The target is an Hpt domain protein from Planctomycetota, possibly one domain of a longer chain. Its binding site is mostly helical, with a little loop, and mixes hydrophobic and charged patches. The binder is a 113-residue nanobody, numbered sequentially rather than by an antibody scheme.

Target sequence: MNSAVAAKRVLVSQLLAEDADMRDIVEEFVAGLDARVAELRAAYDRLDWDNLAMFAHRLKGAGGSYGYPDIGRIGAALEADFRVRRGDNFGAAIAELDELVRAARAGLSVR

Starting nanobody: DVQLQASGGGSVQAGGSLRLSCVASQNIFKDYLPGWYRQVPGSQRERVALIIEDKISYAGSVEGRFTISRDNAKNSIYLQMNNLKPEDSAVYYCRAVGSGDYWGQGTQVTVSS

Here is the predicted structure of the unmutated complex.
Amino acid sequence: MNSAVAAKRVLVSQLLAEDADMRDIVEEFVAGLDARVAELRAAYDRLDWDNLAMFAHRLKGAGGSYGYPDIGRIGAALEADFRVRRGDNFGAAIAELDELVRAARAGLSVR
Amino acid sequence: DVQLQASGGGSVQAGGSLRLSCVASQNIFKDYLPGWYRQVPGSQRERVALIIEDKISYAGSVEGRFTISRDNAKNSIYLQMNNLKPEDSAVYYCRAVGSGDYWGQGTQVTVSS
């Protein structure tokens, strides 16, 4: 499948869609996502399974709370793997997460 | 499976205070998005207060007058309502959103002039 043919993905927060007053909180969450990805990468470089599981758990909860279920889904899958010291899917999960972060930023635009 | 029980409503004069309580049958408020909503007959439910991780968000109409709090040891959230106004009259519902979406049965708040 040619990824260059797909339209750029846009993710609108379900929380923001329900309540426009939540915009600042959602924007702060989205702005912080790169740091969360970086902490996962750093912990994976150290094979720090306990912190990896904790960071993935927090991503699962925050994804759901801020209205990004696909981000929450990735957090849940990573947490399950890290609790049994499995990392086979880390590269693919991080690549998908990077794309979802870009899509979440696009979703913050008016229109 | 999870049940939310709201209580503490009643009738007060404008300027008065009430404290609402919501007790969950399981310890869900740590992992779920806890909040209070209200509904006037004929209108949609509106958000009053919400706890998101360590942040709290209030509807603009209640900010400075209402305070949400959480006590995980008691599986409870609360809404302290001060300086009540007639426009605050509504049925108040607690809610928890996460892997499920749970609502309390509601508690009536009536504020008279």

Every structure and binding outcome here is computed; nothing is measured. Each round alters the incumbent, the best design so far, and is judged against it. All changes are in the nanobody.

## Round 1

Problem: What follows from changing Leu50 to Asn in CDR2?

Solution: The predicted effect is negative. Leu50 rests against target Met22, whereas the variant has no reliable binding pose. A polar amide probably suits this hydrophobic contact poorly.

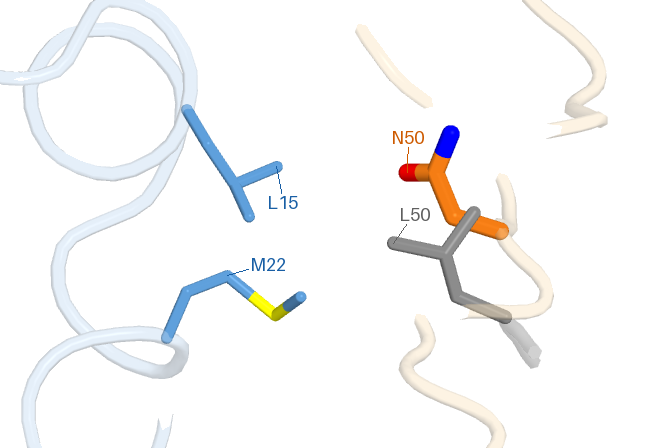
Leu50 to Asn near Leu15 and Met22, with the old side chain gray, the new one orange and target residues blue. The close-ups each come from a single predicted structure, whose polar contacts are dashed; only those that persist from model to model count as bonds in the text.

## Round 2

Problem: How do Asp31 to Ile (CDR1), Glu53 to Met (CDR2) and Arg95 to Asn (CDR3) fare together?

Solution: They are computed to be unfavorable, and the pose becomes uncertain. In the incumbent, Asp31 grazes target His57, Glu53 pairs with target Arg36 and hydrogen-bonds to Tyr66, and Arg95 pairs with target Glu18. Neutral replacements cannot form those two salt bridges, a plausible cause.

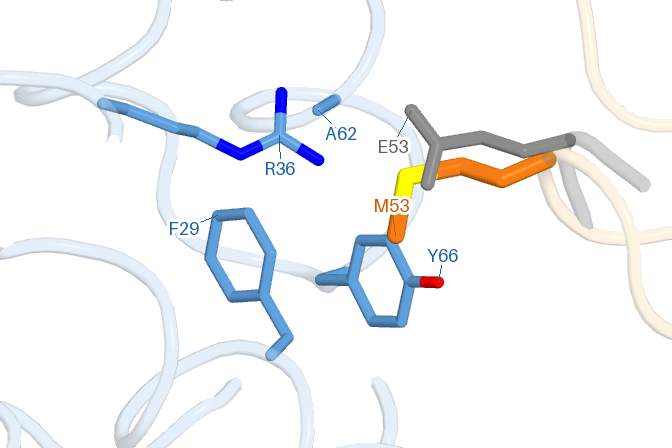
Glu53 to Met, laid onto the earlier pose, near target Arg36 and Tyr66.

## Round 3

Problem: What does Ile52 to Phe do in CDR2?

Solution: The predicted effect is neutral. Ile52 leans on target Tyr66, and the larger ring also reaches Leu15, Met22 and Ile25. The added contacts bring no clear gain, so Ile52 stays.

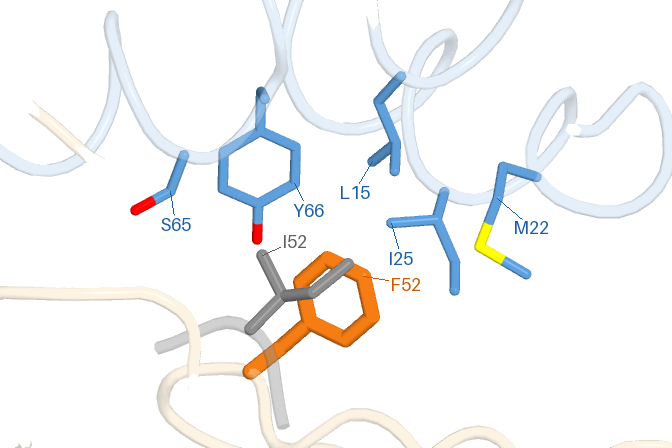
Ile52 to Phe among target Leu15, Met22, Ile25 and Tyr66.

## Round 4

Problem: And Ile52 to Tyr?

Solution: This is computed to make little difference. Tyr52 sits against target Ile25 instead of Tyr66, which nanobody Leu33 now contacts. The position seems to tolerate aromatic rings without rewarding them, and the incumbent stands.

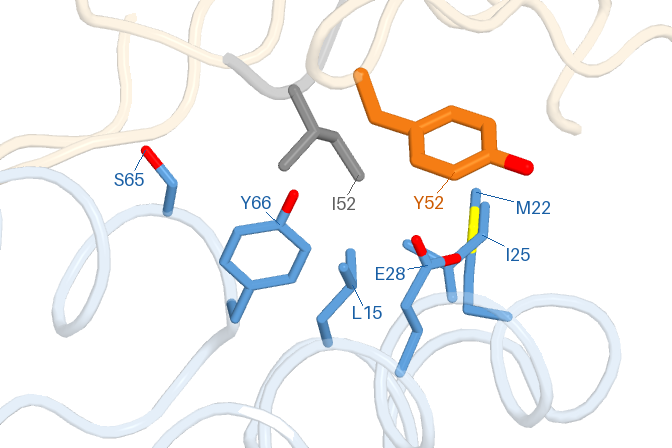
Ile52 to Tyr near target Ile25 and Tyr66.

## Round 5

Problem: What comes of Glu53 to Ile with Lys55 to Tyr, both in CDR2?

Solution: The pair is computed to be unfavorable, with no dependable pose. Isoleucine cannot reproduce the bonds from Glu53 to target Arg36 and Tyr66, and tyrosine removes a positive charge lying near target Glu28. Either could contribute.

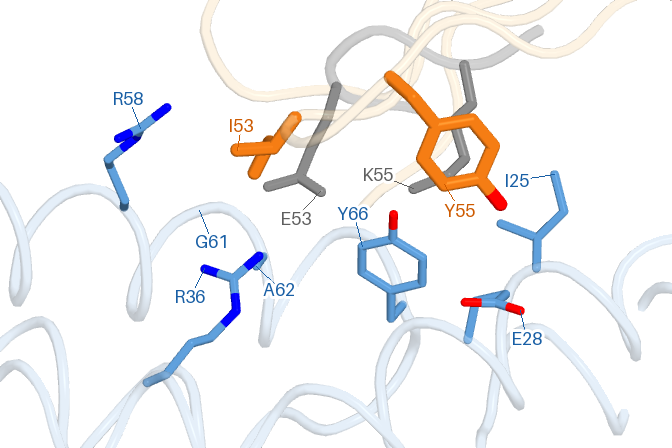
Glu53 to Ile and Lys55 to Tyr near target Glu28, Arg36 and Tyr66.

## Round 6

Problem: How does the design respond to Asp31 to Ser, Leu50 to Pro and Arg95 to Tyr?

Solution: The predicted effect is negative, and the binder's placement is unresolved. Tyrosine lacks the charge Arg95 offers target Glu18, and proline may distort the backbone facing Met22. Trading the light touch of Asp31 on target His57 for serine cannot be judged separately.

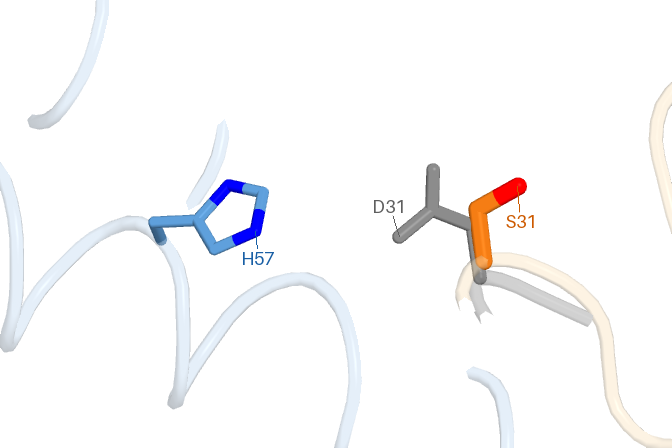
Asp31 to Ser, laid onto the earlier pose, beside target His57.

## Round 7

Problem: What happens with Leu50 to Val and, in CDR3, Val97 to Lys?

Solution: The combination is computed to be favorable and becomes the incumbent. Val50 keeps the hydrophobic contact with target Met22. Where Val97 had no lasting contact, the longer lysine brushes target Gln14, Gly64 and Ser65, and nanobody Leu33 gains packing against Leu15. The fit may be snugger, though neither change can be credited alone.

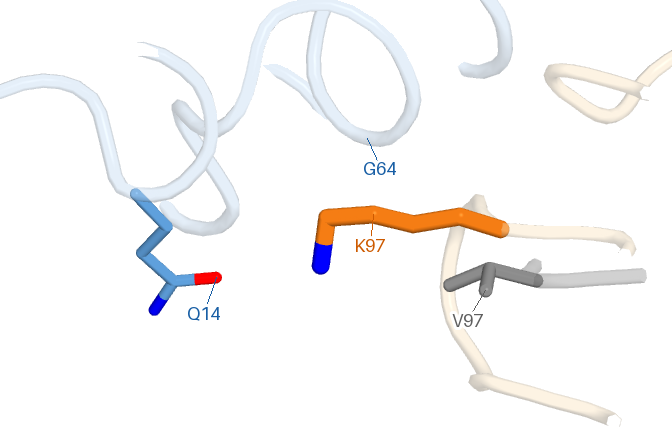
Val97 to Lys near target Gln14 and Gly64.

## Round 8

Problem: What is the result of Asp31 to His with Arg95 to Lys?

Solution: The predicted effect is negative, leaving no trustworthy pose. In the incumbent, Asp31 hydrogen-bonds to target His57 and Arg95 pairs with Glu18. Lysine keeps the charge but may lack arginine's reach and geometry; the histidine could equally be responsible.

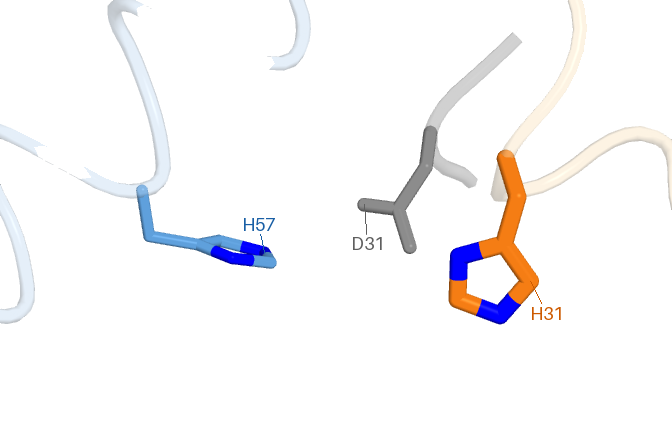
Asp31 to His beside target His57.

## Round 9

Problem: How do Tyr32 to His in CDR1 and Gly98 to Lys in CDR3 perform?

Solution: They are computed to be unfavorable. Tyr32 skims target Ser65, and Gly98 skims Gly64 and Ser65, but neither replacement holds a contact. The Arg95 salt bridge to target Glu18 also disappears, which may outweigh relief of the repulsion between nanobody Asp101 and that glutamate.

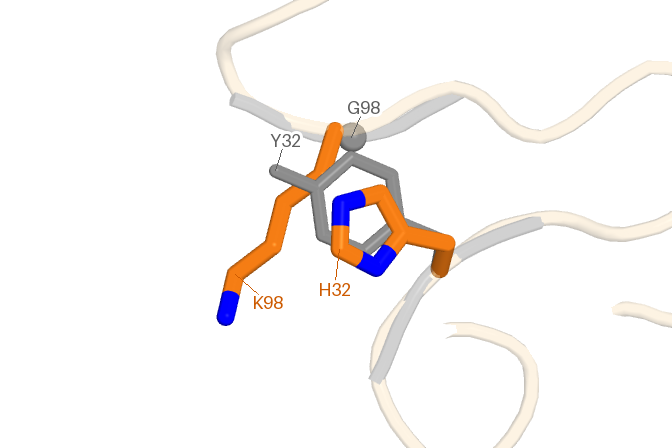
Gly98 to Lys and Tyr32 to His, with the old binder laid onto the new pose and no target residue close enough to draw.

## Round 10

Problem: What about Asp31 to Thr, Ile52 to Gln and Glu53 to Asp?

Solution: The predicted effect is strongly negative, and no convincing pose emerges. Glutamine puts a polar group where Ile52 meets target Ile25 and Tyr66. Asp53 keeps its charge but may fall short of target Arg36, and threonine may lose the bond to His57. These possible costs cannot be separated.

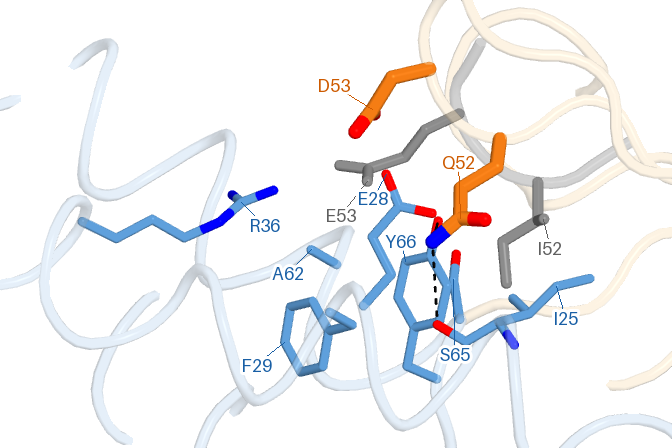
Ile52 to Gln and Glu53 to Asp near target Ile25, Arg36 and Tyr66.

## Round 11

Problem: Where do Val50 to Phe, Glu53 to Met and, in CDR3, Ser99 to Thr lead?

Solution: This set is computed to be unfavorable, with the pose in doubt. Methionine again removes the charge facing target Arg36, and phenylalanine may crowd Met22. Ser99 only grazes target Gly64, and the part threonine plays is unknown.

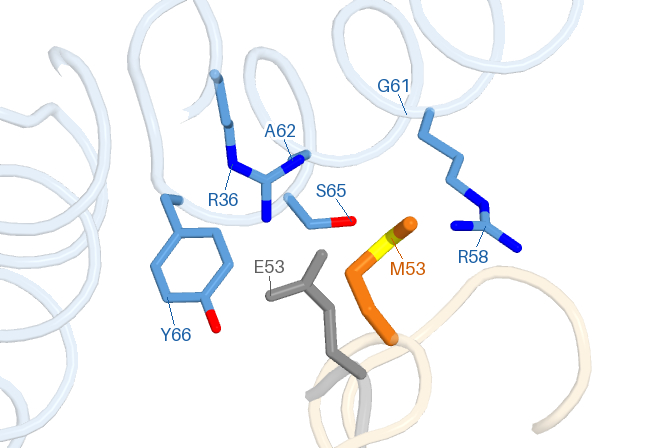
Glu53 to Met near target Arg36 and Tyr66.

## Round 12

Problem: What do Tyr32 to Phe, Lys97 to Gln and Gly98 to Arg do together?

Solution: Their predicted effect is negative. Phe32 loses the touch on target Ser65, Gln97 brushes Glu18 instead of Gln14, Gly64 and Ser65, and Arg98 merely skims Gly61 and Ser65. Elsewhere, nanobody Glu53 gives up target Tyr66 for Ala62, and framework Arg47 loses its salt bridge to target Asp21. The whole interface appears to shift.

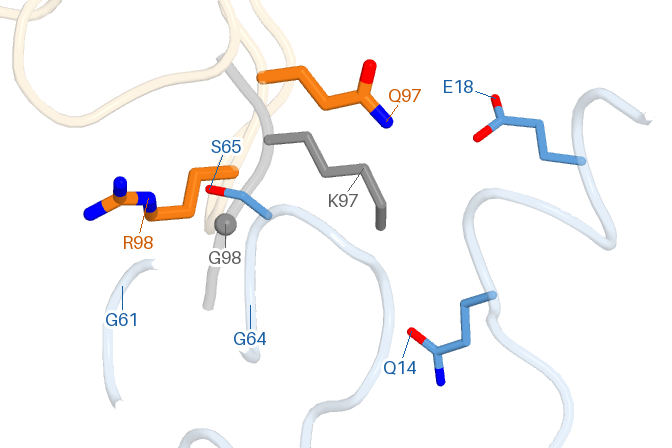
Lys97 to Gln and Gly98 to Arg near target Gln14, Glu18, Gly61 and Ser65.

## Round 13

Problem: What is the effect of Ser99 to Ile?

Solution: It is computed to be favorable, and Ile99 is carried forward. Serine hardly reaches target Gly64, whereas isoleucine nestles against Lys60, Gly72 and Arg73. The carbon portions of lysine and arginine, beside a glycine that leaves room, plausibly welcome a hydrophobic group. Nanobody Asp101 also no longer sits close to the like-charged target Glu18.

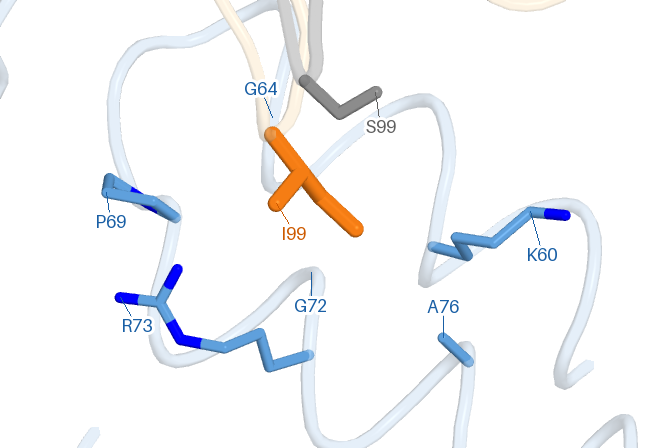
Ser99 to Ile among target Lys60, Gly72 and Arg73.

## Round 14

Problem: How do Tyr32 to Trp, Ile52 to Leu and Lys97 to Glu turn out?

Solution: They are computed to be strongly unfavorable, without a credible pose. Lys97 hydrogen-bonds to target Gln14 in the incumbent, and reversing its charge may invite repulsion from Glu18. Extra bulk near target Ser65, or altered packing on Ile25 and Tyr66, could also matter.

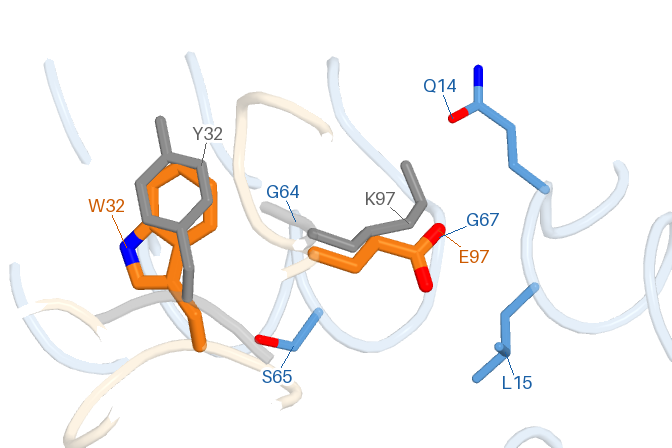
Lys97 to Glu and Tyr32 to Trp near target Gln14 and Ser65.

## Round 15

Problem: What happens when Tyr32 to Phe and Gly98 to Arg are applied to the present incumbent?

Solution: The predicted effect is strongly negative, and the pose is undetermined. Both original residues lightly touch target Ser65. Arginine adds bulk and positive charge near target Lys60, a possible conflict, but the loss of the tyrosine hydroxyl is not tested separately.

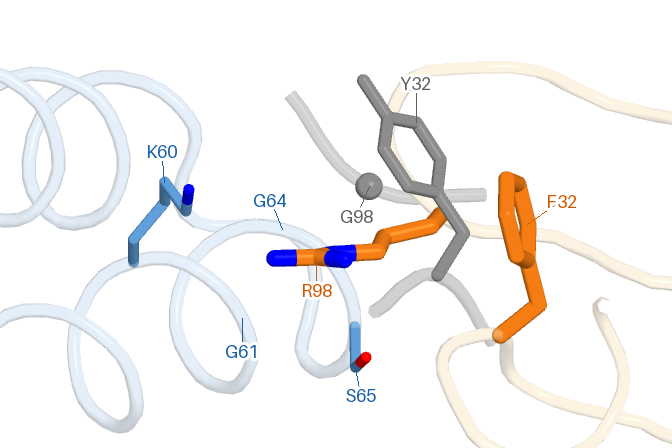
Gly98 to Arg and Tyr32 to Phe near target Lys60, Gly64 and Ser65.

## Round 16

Problem: What results from Pro34 to Val (CDR1), Asp54 to Asn (CDR2) and Gly98 to Glu?

Solution: The trio is computed to be strongly favorable and becomes the incumbent. Positions 34 and 54 make no persistent contact before or after, and Glu98 adds only a light touch on target Gly61. Nanobody Asp31 and Lys97 both gain backbone hydrogen bonds to target Ser65. Asp31 also trades its His57 bond for packing on Gly61, while Lys97 stops packing on Gln14. The loops may settle better, or Glu98 may complement target Lys60, but no single change is isolated.

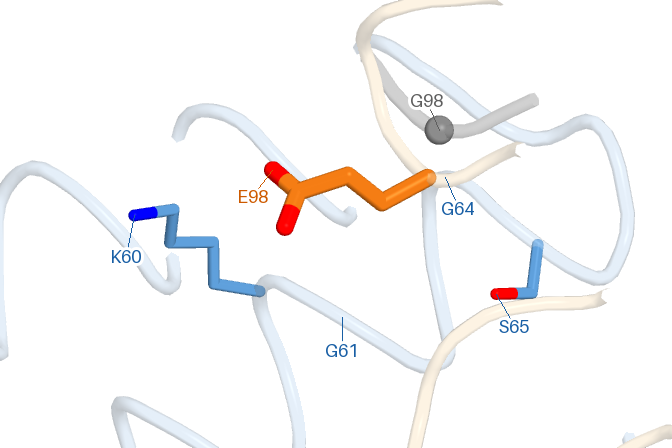
Gly98 to Glu near target Lys60, Gly61, Gly64 and Ser65.

## What the predictions favor

The best design comes from round 16. It carries Val34, Val50, Asn54, Lys97, Glu98 and Ile99, and is predicted to bind far better than the start, with a confidently modelled interface.

Final nanobody: DVQLQASGGGSVQAGGSLRLSCVASQNIFKDYLVGWYRQVPGSQRERVAVIIENKISYAGSVEGRFTISRDNAKNSIYLQMNNLKPEDSAVYYCRAKEIGDYWGQGTQVTVSS

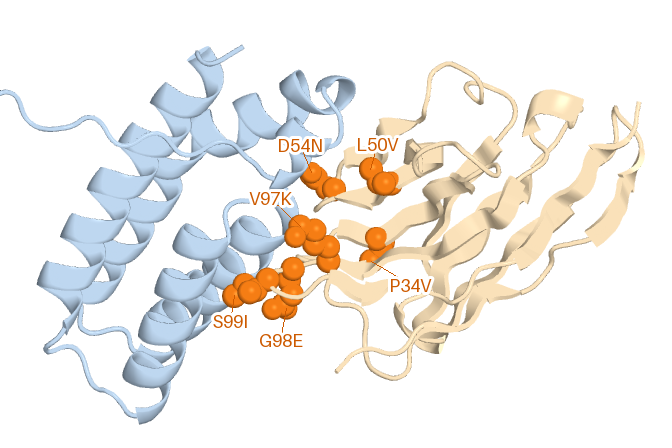
The final complex, with the target pale blue, the binder pale orange and side chains that differ from the start as orange spheres.

The predictions favor a hydrophobic center: nanobody Leu33 against target Leu15, a compact aliphatic residue at 50 against Met22, and Ile52 against Tyr66, where aromatic rings add no clear benefit. Isoleucine at 99, reaching target Gly72 and Arg73, is the one gain traced to a single change.

Around that center they favor matched charges: nanobody Arg47 with target Asp19 and Asp21, Glu53 with Arg36, Lys55 with Glu28, and Arg95 with Glu18. Nanobody Lys97 hydrogen-bonds to target Gln14, and positions 31, 33 and 97 make backbone hydrogen bonds with Ser65.

They disfavor asparagine at 50. On the weaker evidence of combined changes, they also argue against replacing Asp31, Tyr32, Glu53 or Arg95, even conservatively, and against glutamine at 52, a negative charge at 97 or a positive charge at 98.